# Nanobody replacements against the cytochrome b6-f iron-sulfur subunit

Target, the cytochrome b6-f complex iron-sulfur subunit of Mucispirillum schaedleri: MQVLLSKLKRRSLLKLLWLAPFAALYKYLIPKVKKENFISVPLAALPFKGAYLIKDKHTGIIKNNEGIKVFSISCTHLGCVLNVENDKFICPCHGSVFDLEGSVLKGPALKPLKHLEYKIENENIIVYI

Starting nanobody, numbered sequentially along its chain: QVQLVETGGGLVQPGGSLKLSCAASGSISNLALVGWYRQAPGKQRELVATMTSSGNAQSEDSVKGRFTISRDNAKNTVYLQMNSLKPEDTAVYYCNAIPYGDPGGPYWGQGTQVTVSS

Computed backbone of the complex, before any changes:
Amino acid sequence: MQVLLSKLKRRSLLKLLWLAPFAALYKYLIPKVKKENFISVPLAALPFKGAYLIKDKHTGIIKNNEGIKVFSISCTHLGCVLNVENDKFICPCHGSVFDLEGSVLKGPALKPLKHLEYKIENENIIVYI
Amino acid sequence: QVQLVETGGGLVQPGGSLKLSCAASGSISNLALVGWYRQAPGKQRELVATMTSSGNAQSEDSVKGRFTISRDNAKNTVYLQMNSLKPEDTAVYYCNAIPYGDPGGPYWGQGTQVTVSS
């Protein structure tokens, strides 16, 4: 009885191990479900004026004198994540400075910040990253 | 596309009141975020007040207690009630709106002049 049960468990384990490459292959061969890379932020979470930063997504949402704008907060020099200080974007890596319109104020960065597209749905701002 | 038309500006004495209107046209979509901005002579345009479609209102500190933003969602019309007006409130007032969906705004009106003078 015990030997037979041991053989059944071993056969079941071998069958499971044999299925493992098919599970890995299945996952590898299955086309990725179409994902829209986006961030959703409640409008109520935005400040009246200034910046709302989502640093792990390299994204800044700005209420300014032109309404709402969204920027990538990857520094255009070498891609460091920007901070906001004194109504400016500041790169901690090499000291580039941008205004809240995304324009370069101080190098070494030479290009303005990238604009990100957004929409508003159900009281949320949806940012496409 | 949304078109915005501001009305209700004019000349008023200090301490007076005006009510600005911003009518949206060319769409039946609700306005998701609306705002009032102003530009005084020789200055940059500044945000005065905003409101979400659910009625959450925010305003600049210098106008709190004096200015009230409101909206009529059925008419897609936004208002700015301005009380206790001061000479410093003299500016062109602009309506701004972001409708739901893609492509979003912001959309701007042409502005209406408010002059507060003795």

All structures and binding effects described here came from prediction, not laboratory measurement.

## Round 1: L33K/T52V/S53N

Introduced into the starting sequence, L33K/T52V/S53N produced a large predicted loss in binding. L33 in CDR1 had rested against target I68, while T52 and S53 in CDR2 had hydrogen-bonded to target E123. The variant could not be placed reliably. Putting a charge against a hydrophobic residue may have been costly, but the three effects were inseparable.

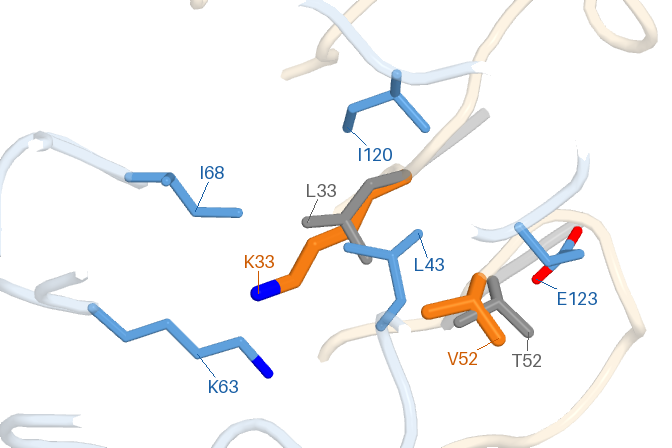
L33K/T52V, overlaid on the earlier pose, with target L43, I68 and E123 (old side chains gray, new ones orange, target blue). In every panel, a dashed line is a polar contact in that particular model; only those that persist from model to model count as bonds in the text.

## Round 2: A32I/S54N

A32I/S54N was annotated as strongly reducing predicted affinity. A32 in CDR1 had lain against target I120, and the backbone of S54 in CDR2 had bonded to target E123. Both replacements added bulk, so crowding was plausible, though no dependable pose emerged to show it.

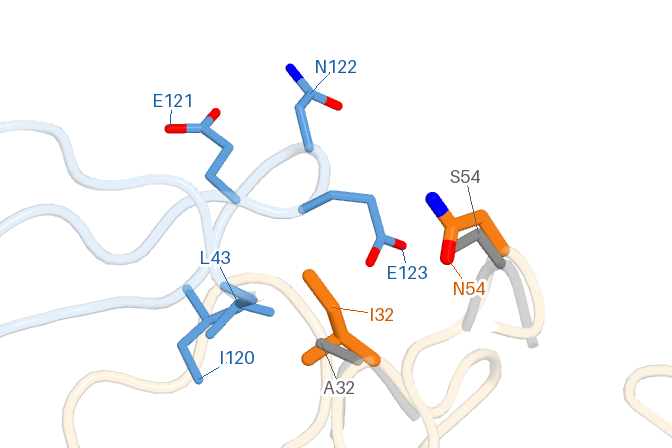
A32I/S54N with target I120 and E123.

## Round 3: T52N/G101W/D102E

Model output for T52N/G101W/D102E showed severely impaired binding. Besides bonding to target E123, T52 had touched target L43. In CDR3, G101 had paired backbones with target I120, and D102 had only grazed the target. Tryptophan may have disturbed that close backbone approach, but the variant's placement was too uncertain to tell.

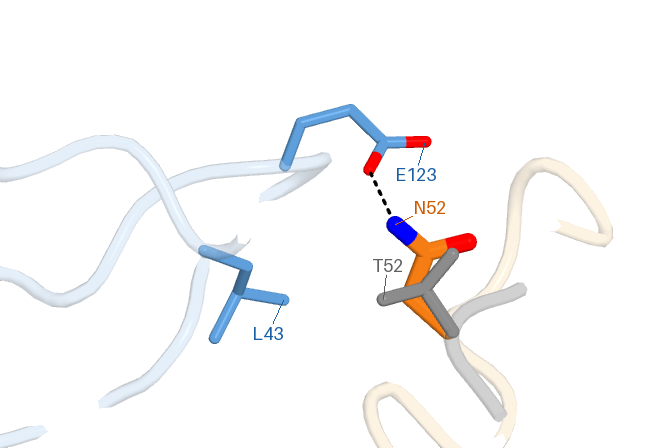
T52N with target L43 and E123.

## Round 4: N56Y/P106A

In the starting sequence, N56Y/P106A produced no net change in predicted binding. The tyrosine ring in CDR2 settled against target A44, which asparagine had only brushed, while position 106 in CDR3 stayed marginal beside target E66. Framework R45 and L47 also gained contacts. The added contacts brought no evident benefit, and the pair was dropped.

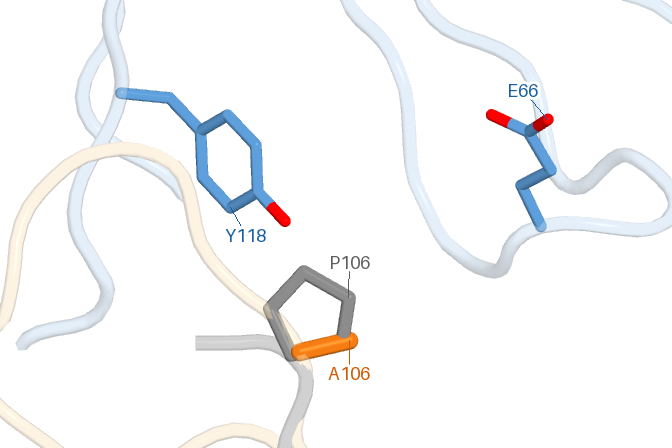
P106A with target E66 and Y118.

## Round 5: T50P/G105D

The annotation for T50P/G105D was a steep fall in predicted affinity, and no credible complex was obtained. T50 in CDR2 had lightly touched target F48 and K63, and G105 in CDR3 had made no lasting contact. Such sparse contacts explained little, although proline, lacking a backbone NH, may have distorted the binder's strand.

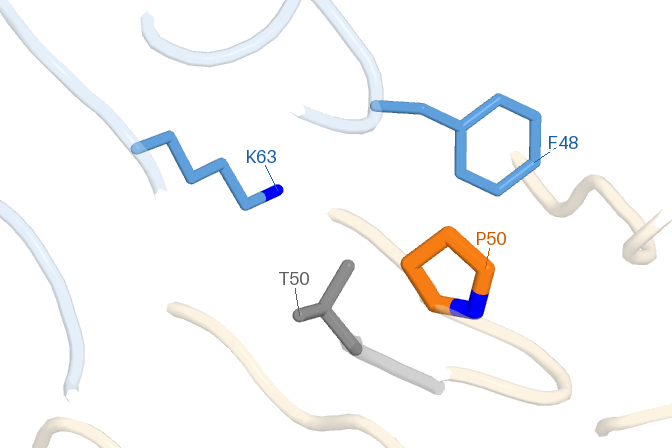
T50P with target F48 and K63.

## Round 6: S53N/N56Y

For S53N/N56Y, the model returned improved binding, and this variant became the parent sequence. Y56 again covered the helical target residue A44, while N53 gave up serine's hydrogen bond to target E123. That bond was evidently dispensable. Extra nonpolar contact may have helped, but N56Y had brought no gain in round 4, so the credit belonged to the pair.

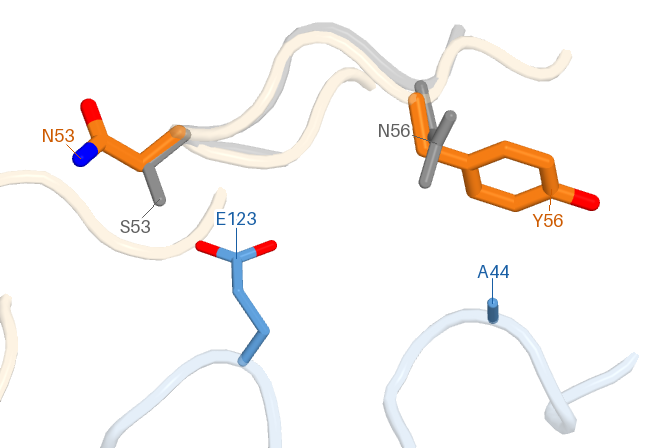
S53N/N56Y with target A44 and E123.

## Round 7: T50S/Y56F/S59A

Added to the parent sequence, T50S/Y56F/S59A left predicted binding about the same and was not kept. F56 still covered target A44, suggesting that the tyrosine hydroxyl mattered little. S50 lost threonine's faint contacts, A59 in CDR2 stayed at the edge of target F48, and framework Y37 stopped packing against target N65.

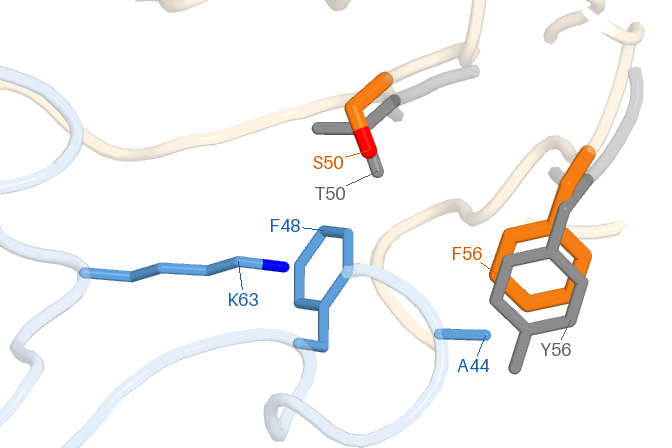
T50S/Y56F with target A44, F48 and K63.

## Round 8: L33I/V34I/G105N

L33I/V34I/G105N was annotated as enhancing predicted affinity, and all three were carried forward. Position 33 stayed hydrophobic but switched from target I68 to target L43. Its neighbor I34 made no stable contact, and N105 only skimmed target E66.

Elsewhere, binder P103 paired backbones with target I68, binder I98 traded target I120 for G67, and the S54 backbone bonded to target E123. Binder Q58 lost its bond to target K63, and binder Y100 left target E121. The gain may have reflected a reseating of CDR3 along the target strand.

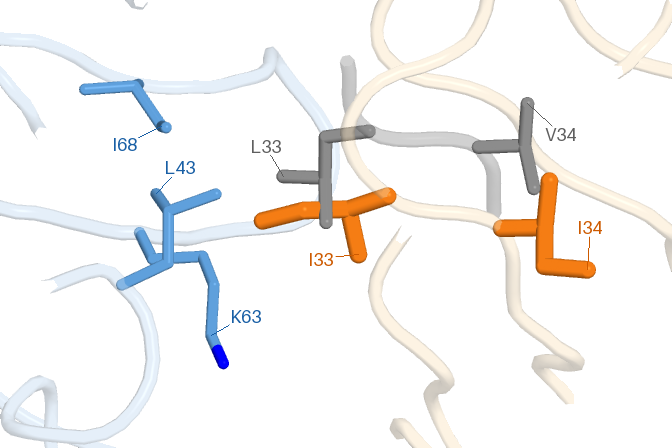
L33I/V34I with target L43, K63 and I68.

## Round 9: Y56R/N96L

Model output for Y56R/N96L indicated far weaker binding, with no trustworthy pose. Arginine brought a charge to where the ring had covered target A44, and leucine removed a polar CDR3 side chain that had just reached target N65. Either could have been a chemical mismatch.

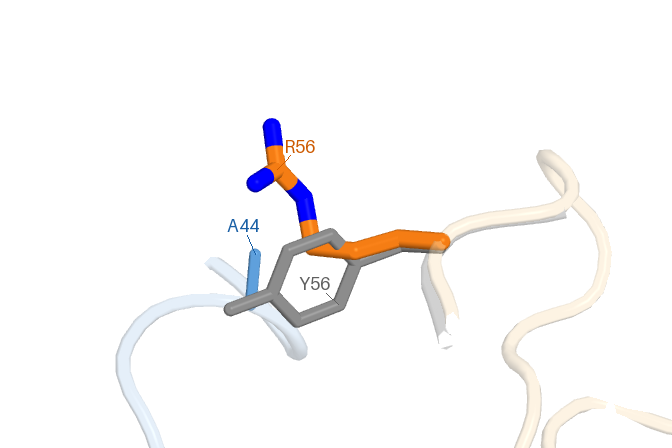
Y56R, overlaid on the earlier pose, with target A44.

## Round 10: L31I/S54A/P106A

Introduced into the parent sequence, L31I/S54A/P106A produced a predicted loss in binding and was dropped. Position 31 in CDR1 stayed out of contact. A54 kept the backbone bond to target E123 but lacked serine's side-chain bond, and A106 lost proline's packing against target E66 and G67.

Binder I98 also left target G67 and I68, and binder Y100 lost a bond to target E123. Despite a few new contacts elsewhere, CDR3 appeared to have loosened.

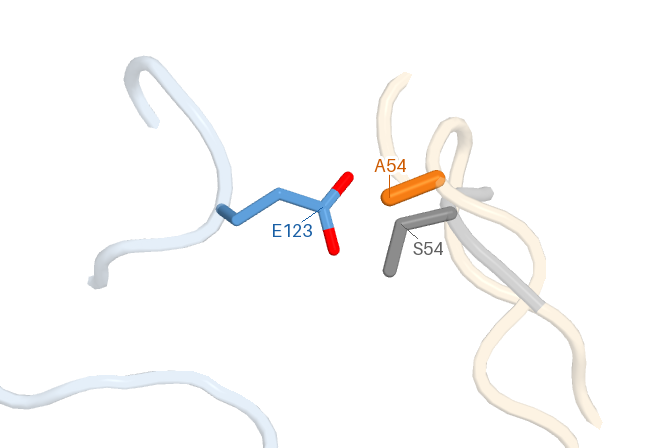
S54A with target E123.

## Round 11: G101S/P106A

The annotation for G101S/P106A was higher predicted affinity, making this the new parent sequence. Position 101 had no persistent contact before or after. A106 packed against target E66 and paired backbones with it, plausibly using the NH that proline lacks. Binder N96 also gained a bond to the backbone of target N65. P106A had formed no such pairing in rounds 4 or 10, so any benefit seemed to depend on the surrounding sequence.

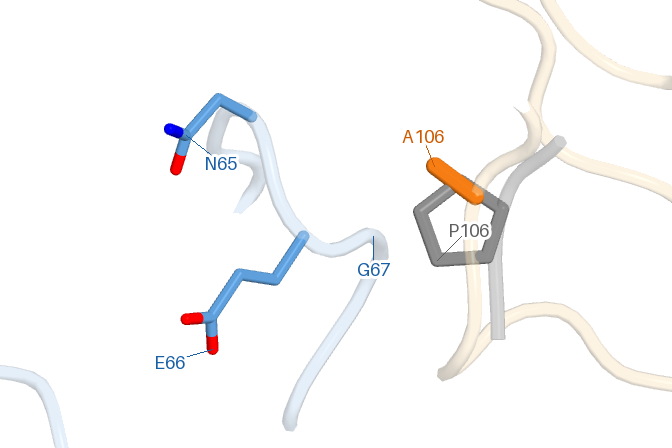
P106A with target N65, E66 and G67.

## Round 12: S59T/Y100R

With S59T/Y100R, the model reported essentially unaltered binding, and the parent sequence stayed. T59 remained peripheral to target F48. In CDR3, R100 kept tyrosine's contact with target I120 and its bond to the target N122 backbone, and added a salt bridge to target E123. Framework E60 formed another with target K49. However, binder T52 lost its bond to target E123 and binder A32 left target I120, perhaps offsetting the new charge pairs.

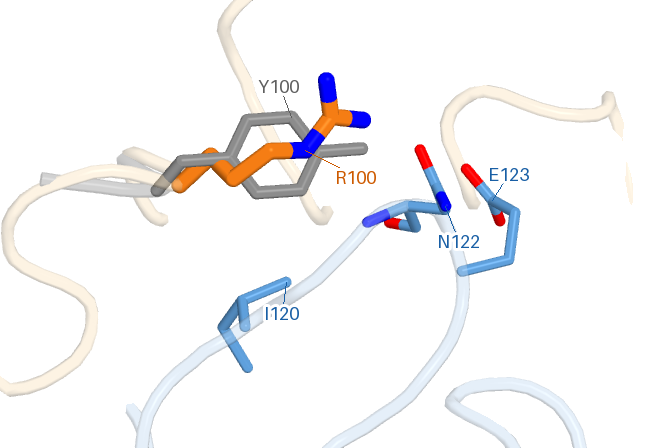
Y100R with target I120, N122 and E123.

## Round 13: I28L/S54G/P99L

Placed in the parent sequence, I28L/S54G/P99L made no appreciable difference to predicted binding and was set aside. Positions 28 in CDR1 and 99 in CDR3 remained off the interface. G54 retained only the backbone bond to target E123, suggesting that losing the serine hydroxyl did not alone explain round 10.

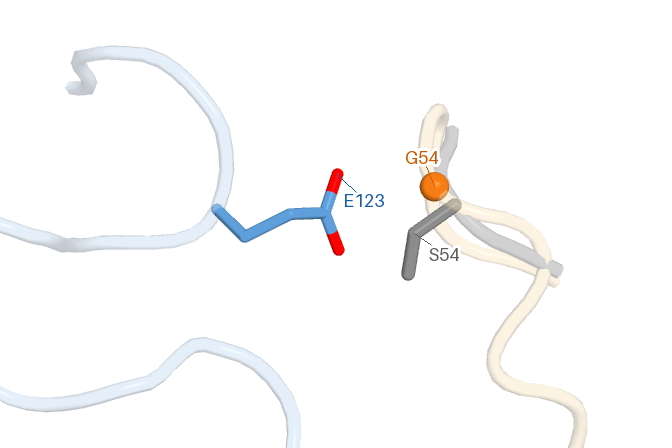
S54G with target E123.

## Round 14: T52I/I98Y

T52I/I98Y was annotated as reducing predicted affinity and was not retained. I52 exchanged the hydrogen bond to target E123 for packing against target L43, A44 and E123. Y98 kept isoleucine's contacts with target G67 and I68, and reached target K63 and the N64 backbone.

Although the salt bridge from framework E60 to target K49 appeared, framework Y37 lost its hold on target N65, and S54 lost its backbone bond to target E123. The larger side chains may have gained contacts by displacing their neighbors.

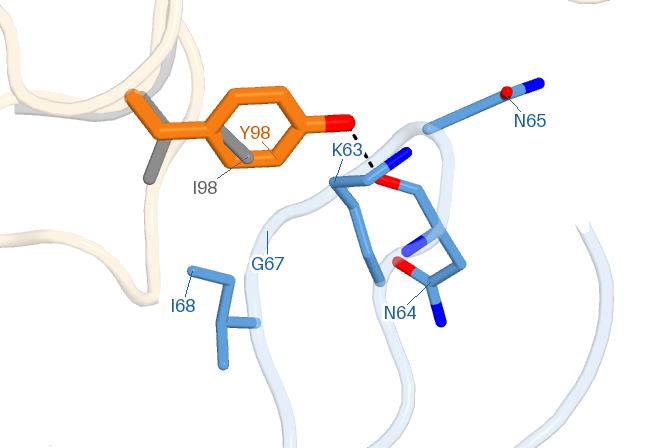
I98Y with target K63, N64, G67 and I68.

## Round 15: T52Y/Y56L/S59F

Model output for T52Y/Y56L/S59F showed binding much as before, and the parent sequence stood. Y52 swapped the bond to target E123 for one to the target L43 backbone, and lay against target L43 and A44. L56 still covered target A44, while F59 hardly reached target F48. Binder I33 left target L43, and S54 lost both bonds to target E123. The new contacts on the helix apparently compensated.

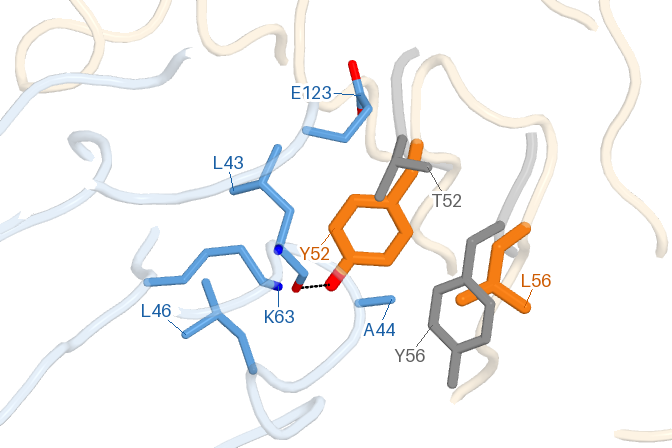
T52Y/Y56L with target L43, A44 and E123.

## The resulting design

The best design came from round 11 and carried L33I/V34I/S53N/N56Y/G101S/G105N/P106A. Its predicted binding was far better than that of the starting sequence, and its interface was modelled with confidence.

Final sequence: QVQLVETGGGLVQPGGSLKLSCAASGSISNLAIIGWYRQAPGKQRELVATMTNSGYAQSEDSVKGRFTISRDNAKNTVYLQMNSLKPEDTAVYYCNAIPYSDPGNAYWGQGTQVTVSS

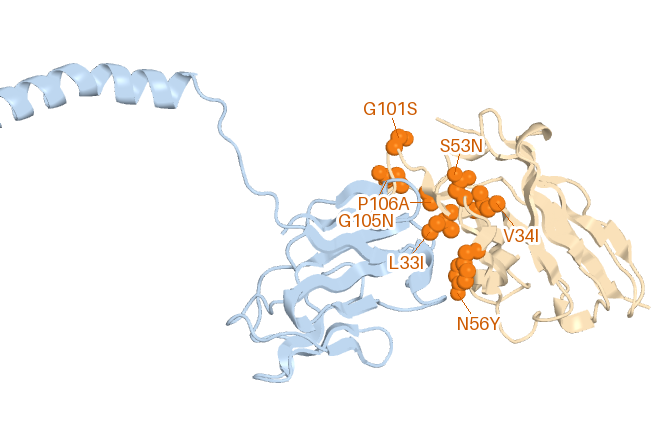
The final complex, with the target pale blue, the binder pale orange and the side chains that differ from the start as orange spheres.

## What the predictions favored

The predictions favored a CDR3 bonded to the target's backbone, with binder P103 pairing with target I68 and binder A106 with target E66. Polar groups on binder Y37, N96 and W108 converged on the backbone of target N65, and binder G104 bonded to target Y118.

Nonpolar packing surrounded these bonds: binder A32 and Y100 against target I120, binder I33 against target L43, and binder I98 against target G67 and I68. Binder L47, Q58 and E60 enclosed target F48. Over target A44, binder position 56 accepted tyrosine, phenylalanine or leucine. The small hydroxyl side chains of binder T52 and S54 suited target E123, although tyrosine and glycine, respectively, were tolerated. Binder position 59 was permissive, and arginine could stand in at 100.

The predictions disfavored combinations placing charge at binder 33 or 56, proline at 50, leucine at 96, or extra bulk at 32, 54, 98 or tryptophan at 101. Because no replacement was tried alone, these remained cautions about combinations. Added contacts and salt bridges brought no predicted gain when established hydrogen bonds to target N65 or E123 were lost in exchange.